The target is a bacterial cupin-type protein.

Target sequence: MSNVMAPCKTHVDTTDYEPFNGFEAVLEGDPDAKVAWLRTESGGEGVLYTGMFTAEPSTFRYVFGGDESFHVLDGDLDIAVDGGDTVTLAPGDIASFPKGATSTWALRAPLRKFFVISG

Starting minibinder: SPKERELIETLEKLKAAIDDPEATKEEIWDLLKKAIILAKETGKLIEEVKEAGERAMEIFGKMPTFRWQYANESVLLDQ

Backbone model:
Amino acid sequence: MSNVMAPCKTHVDTTDYEPFNGFEAVLEGDPDAKVAWLRTESGGEGVLYTGMFTAEPSTFRYVFGGDESFHVLDGDLDIAVDGGDTVTLAPGDIASFPKGATSTWALRAPLRKFFVISG
Amino acid sequence: SPKERELIETLEKLKAAIDDPEATKEEIWDLLKKAIILAKETGKLIEEVKEAGERAMEIFGKMPTFRWQYANESVLLDQ
């Protein structure tokens, strides 16, 4: 194989966070959200964004710009999908949401998650 | 309407900020996000906001947080 992207590595305890402000609206509190990227390009066609994400207790509107799967490392939250169900998440849970879904996130505790976005 | 006037003003500020060498990435993102949301809410100036977003992406699209934030919020303009 030629022109294969190099492997990359991070750790769940990374400190490489930068501010994230990709919310349609903040309804309560201040998410003070941050992202620490692991990969931001796909080795194939399409898009791939992977990394760590943190946010503080808050309620915010979020649109899924890609198919997103994530593993909750710390947190206590509900994600209510418009026109669908509410998913309650705690440490150890893994969830997945499709591109285009619109949602309300209600964080009752500080969130830390590992995510993969493709689409 | 008041929201349509706010959209016009926000879009004017955004275009000026894109051309301003002293404007920060964060300032431009804040204006662009506001314009996207107002355009979604009013149904007005959708193409003009998309055009401004593409201009901003020419400058900041290699920065992954800016690129992802724009890709994420721009979904609102297609609904």

All structures here are computer models of binder and target together, and the binding outcomes are predicted from them rather than measured.

Variant V75L is predicted to enhance affinity. On the binder's fourth helix, V75 touches only the target's V63, whereas leucine also reaches target G65. The longer nonpolar side chain probably covers this surface better, and the mutation is carried forward.

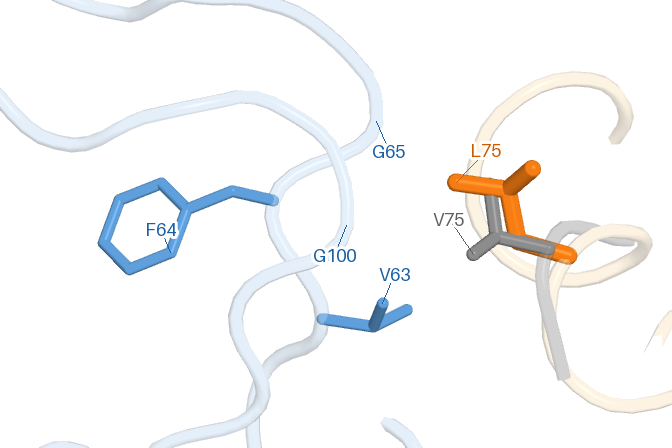
V75L near target V63, F64, G65 and G100, with the old side chain gray, the new one orange and target residues blue. Only one of the repeated predictions is pictured each time, with dashes for its possible hydrogen bonds; the text goes by what most predictions agree on, which may be fewer bonds.

When E73F is applied, predicted binding stays about level with the best design so far. On the same helix, glutamate hydrogen-bonds to the backbone of target F23 and E24. Phenylalanine gives up those bonds and lies against G22, F23 and E24, apparently an even trade. It is not kept.

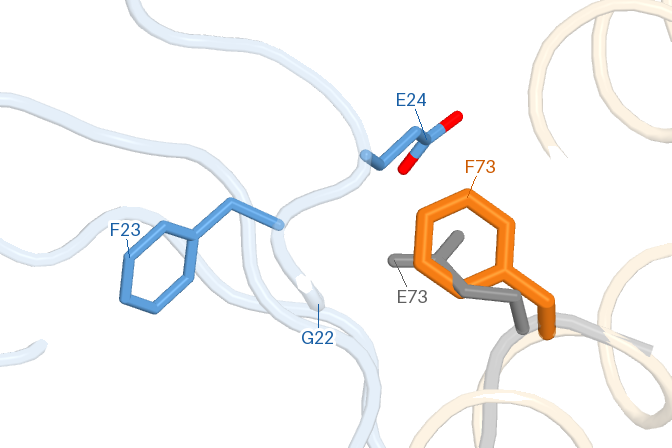
E73F beside target G22, F23 and E24.

Following N72F, the target is predicted to be bound far worse. The binder's N72 hydrogen-bonds to target Y62 and the backbone of V63. Phenylalanine finds no lasting contact and the binder docks differently, suggesting that a bulky ring cannot replace this small polar group.

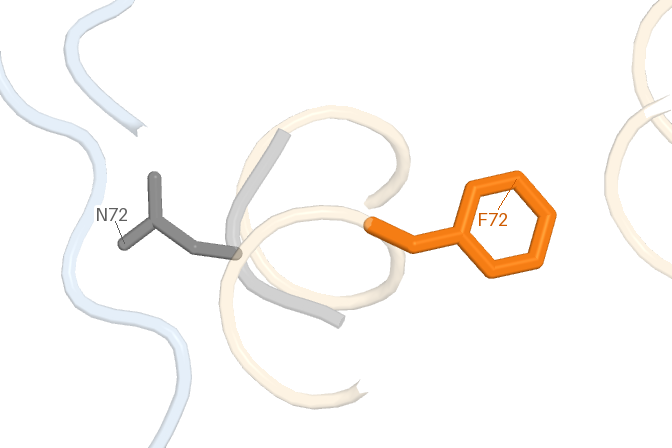
N72F, with the old binder laid onto the new pose and no target residue close enough to draw.

Should P64E be adopted, the target is expected to be held far more weakly. Both side chains rest on target W37 and T40, so the contacts do not explain the drop. A negative charge may be costly against this largely nonpolar patch.

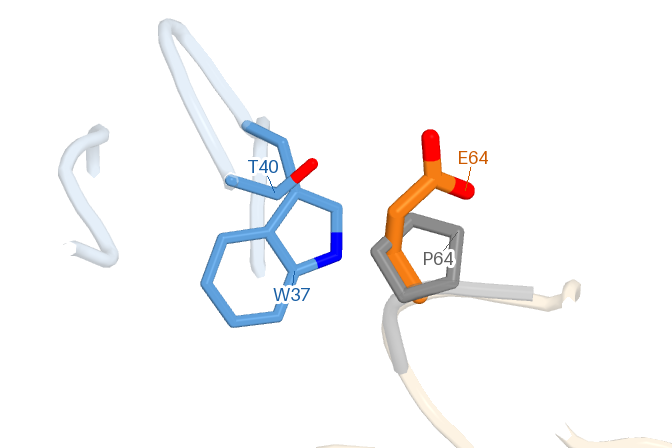
P64E beside target W37 and T40.

For T65R, the predicted outcome is a large loss of affinity. The binder's T65 hydrogen-bonds to target E18 and W37. Arginine forms a salt bridge with E18 and bonds to the P19 backbone, but leaves W37. Despite the charge pairing, it may be too long or too polar for this site.

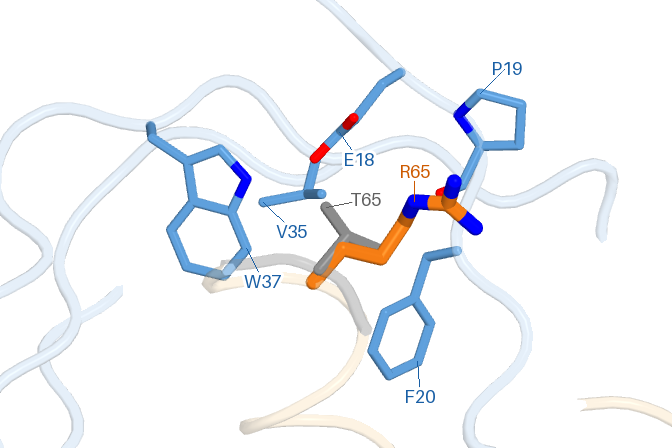
T65R among target E18, P19, F20, V35 and W37.

Variant E73L is predicted to bind better than the best design so far. Leucine drops glutamate's backbone bonds and settles against target G22 and E24. Removing a negative charge beside E24 may help, but phenylalanine did that too without a gain, so leucine's shape probably matters. It joins V75L in the best design so far.

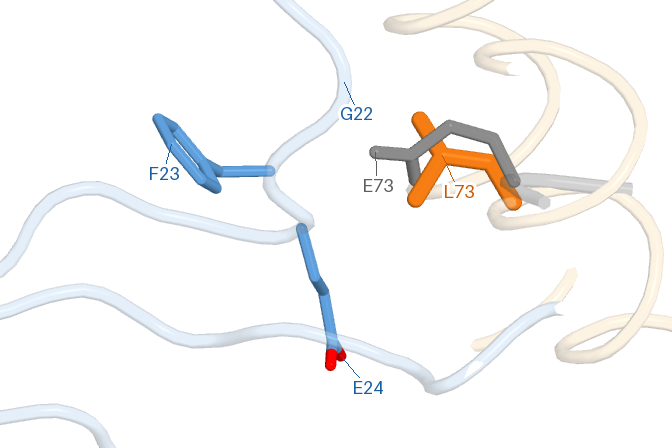
E73L beside target G22, F23 and E24.

When Q69N+L73M is applied, modelled binding weakens. The binder's Q69 lies along the target's F20–G22 loop and bonds to the N21 backbone, while the shorter asparagine only grazes the loop. Methionine at 73 touches target F23 in place of E24. Lost reach at 69 is a plausible cause, though neither mutation is isolated.

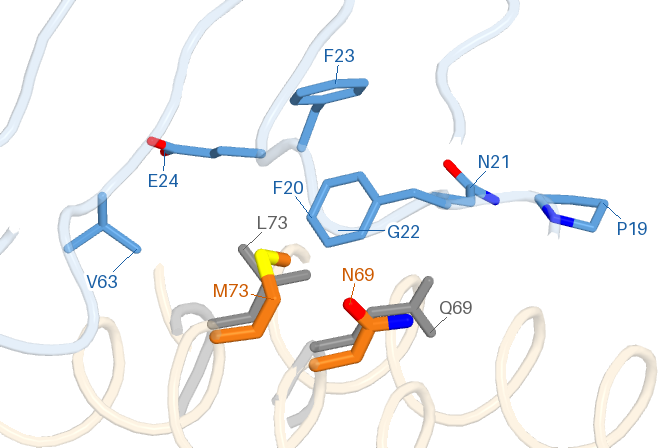
Q69N+L73M along target P19 through E24 and near V63.

Following L76A, the target is predicted to be bound less well. Near the binder's C-terminus, leucine spans target E24 and V63, but alanine touches only V63. It is probably too small to cover both strands.

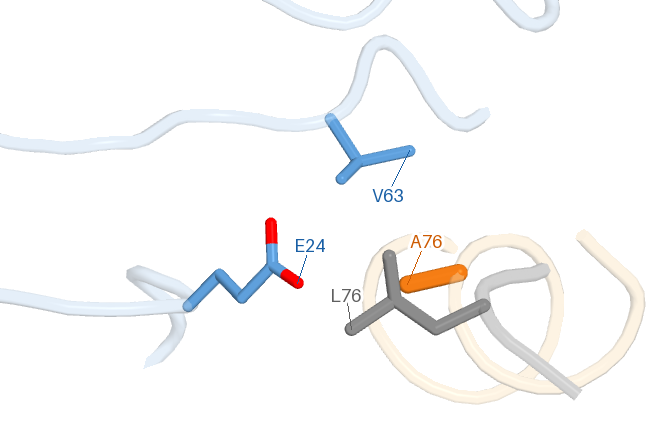
L76A beside target E24 and V63.

Should P64M be adopted, the target is expected to be held about as tightly. Methionine retains proline's contacts with target W37 and T40 and adds Y49, while binder R67 loses some of its own. Set against P64E, this suggests that the position accepts a longer side chain if it is nonpolar. Proline stays.

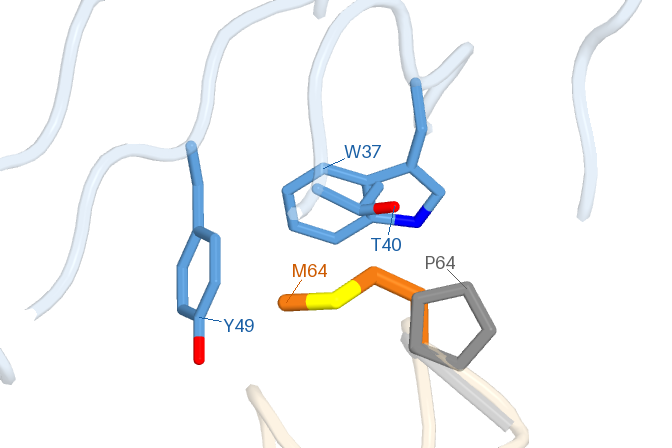
P64M beside target W37, T40 and Y49.

For K33Q+A71L, the predicted outcome is little change in affinity. On the binder's second helix, glutamine preserves lysine's hydrogen bonds to target N21 and the F23 backbone, so the charge seems dispensable. At 71, alanine only brushes target G65, and leucine only brushes Y49. Neither mutation is kept.

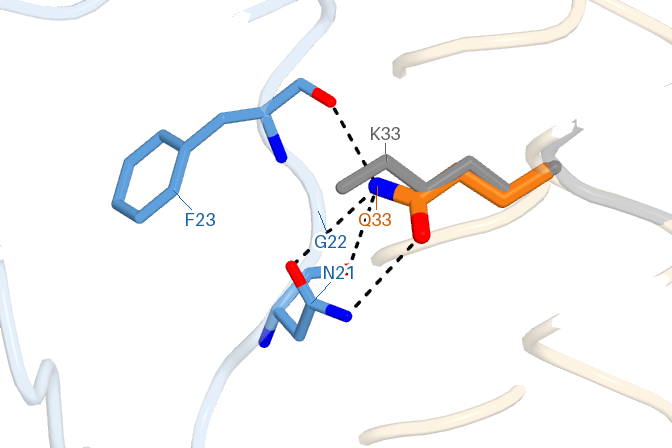
K33Q beside target N21, G22 and F23.

Variant D30N+N72D is predicted to roughly preserve affinity. At binder position 30, asparagine bonds to target N21 just as aspartate does. At 72, aspartate keeps the bonds to target Y62 and the G65 backbone but loses the one to V63. Both swaps conserve size and polarity, which may explain the tolerance. Neither is carried forward.

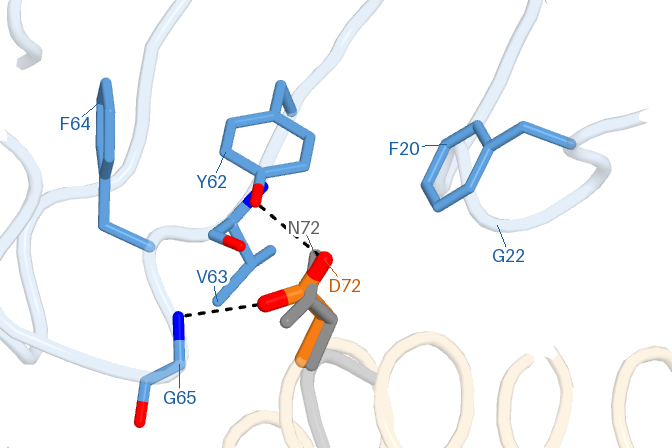
N72D near target Y62, V63, F64 and G65.

When Q69Y is applied, modelled binding weakens sharply. Tyrosine retains glutamine's contacts with the target's F20–G22 loop and even adds a bond to the P19 backbone. However, binder P64, T65 and R67 each lose a contact, so the ring may be nudging the helix out of place.

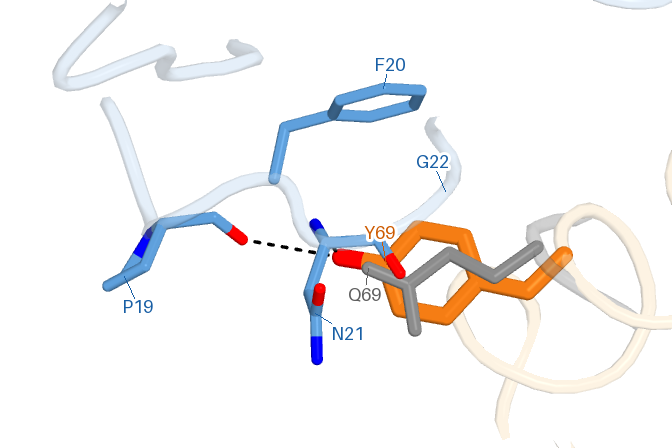
Q69Y against target P19, F20, N21 and G22.

Following L76K, the target is predicted to be bound worse than by the best design so far. Lysine leaves target E24 and V63 to bond with the G100 backbone, forming no salt bridge with E24. As with alanine, giving up leucine's nonpolar cover is the likely cost.

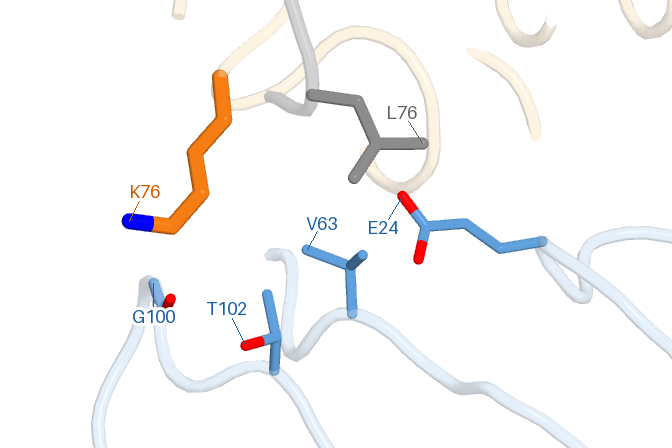
L76K near target E24, V63, G100 and T102.

Should T65V be adopted, the target is expected to be held about equally tightly. Valine, close to threonine in shape, loses the hydrogen bonds to target E18 and W37 but nestles against E18 and F20. Binder R67 also loses its bonds to target T40 and Y49. These hydrogen bonds appear replaceable, but with no gain the mutation is set aside.

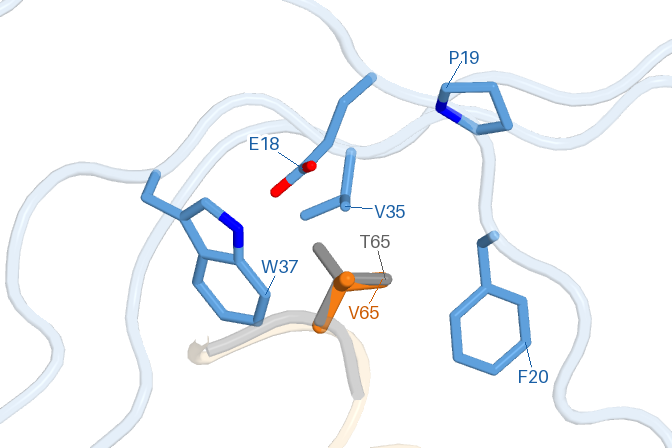
T65V among target E18, P19, F20, V35 and W37.

For Q69V, the predicted outcome is a large loss of affinity. Valine still touches target F20 and G22 but cannot bond to the N21 backbone, and binder W29 loses its bond there too. Shorter, larger and nonpolar replacements have all appeared in poorer designs, suggesting that this loop needs glutamine's combination of reach, slimness and polarity.

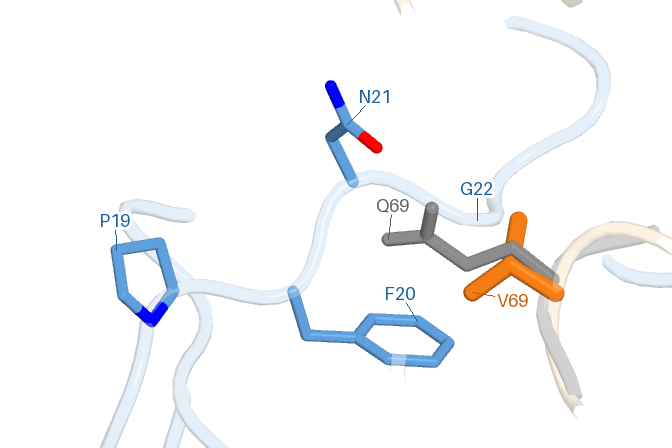
Q69V against target P19, F20, N21 and G22.

Variant T65S+N72D is predicted to lower affinity. Serine keeps threonine's bonds to target E18 and W37 but no longer touches F20, and aspartate again loses the bond to the target's V63 backbone. Since N72D was tolerated alongside D30N, suspicion falls on threonine's missing methyl group, although T65S is not tested alone.

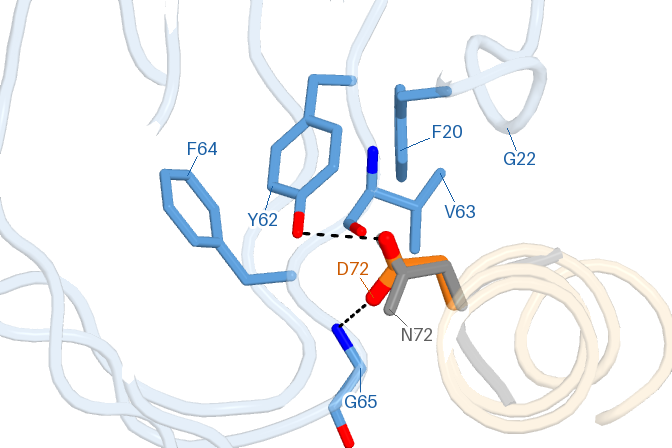
N72D, from T65S+N72D, near target Y62, V63, F64 and G65.

When W29I is applied, modelled binding becomes far weaker. From the binder's second helix, tryptophan leans on target N21 and bonds to its backbone. Isoleucine makes no persistent contact, probably because it lacks both the reach and the ring NH.

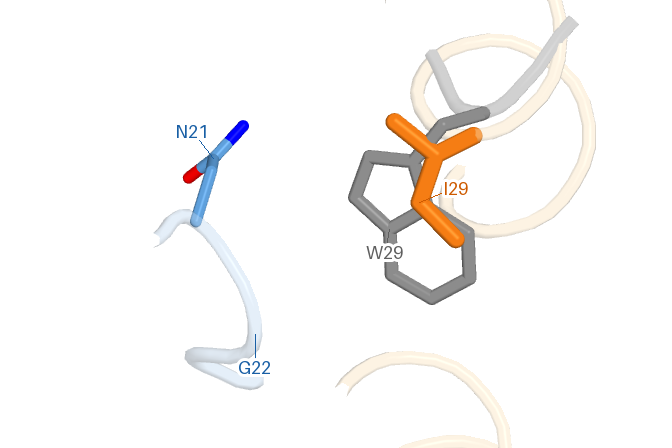
W29I beside target N21 and G22.

Following T65L+W68R, the target is predicted to be bound better than by the best design so far. Leucine, like valine, trades threonine's hydrogen bonds for nonpolar contact with target E18 and F20. Arginine takes over tryptophan's contacts with target W37, Y49 and I117, loses G65, and bonds to the backbone of G119, the target's C-terminal residue. Binder P64 gains target Y49, while R67 drops out of the interface. Arginine's long stem and charged tip plausibly suit an aromatic patch beside a chain end, but the credit cannot be divided between the mutations. Both are kept.

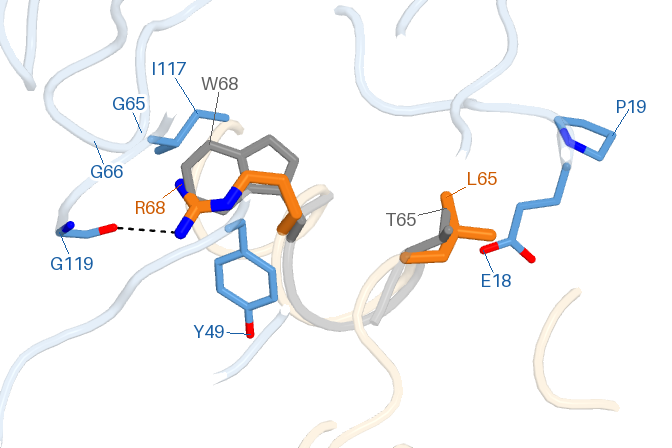
T65L+W68R near target E18, Y49, I117 and G119.

The overall best design carries T65L+W68R+E73L+V75L. It is predicted to bind far better than the starting design, and its interface is modelled with confidence.

Final sequence: SPKERELIETLEKLKAAIDDPEATKEEIWDLLKKAIILAKETGKLIEEVKEAGERAMEIFGKMPLFRRQYANLSLLLDQ

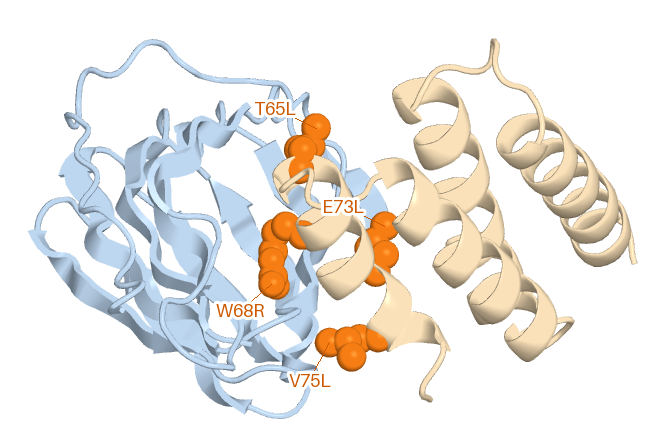
The final complex, with the target pale blue, the binder pale orange and side chains that differ from the start as orange spheres.

The predictions favor a binder that grips the target's F20–G22 loop from two helices, with tryptophan at 29 and glutamine at 69 both bonding to the N21 backbone. Binder positions 30 and 33 support this with hydrogen bonds and seem not to need a charge, while K40 pairs with target E24. Position 72 suits a small polar side chain, asparagine or perhaps aspartate, facing target Y62 and G65.

Around these polar contacts, the models prefer leucine at binder positions 73, 75 and 76, covering the target surface around G22, E24 and V63. Position 64 takes proline or methionine against target W37. Leucine at 65, against target F20, and arginine at 68, reaching target G119, are favored as a pair.

The changes to avoid, by these predictions, are glutamate at 64, arginine and possibly serine at 65, a bulky ring at 69 or 72, a shorter side chain at 29 or 69, and alanine or lysine at 76. A new salt bridge or hydrogen bond is not enough to raise predicted affinity when the side chain fits its site poorly.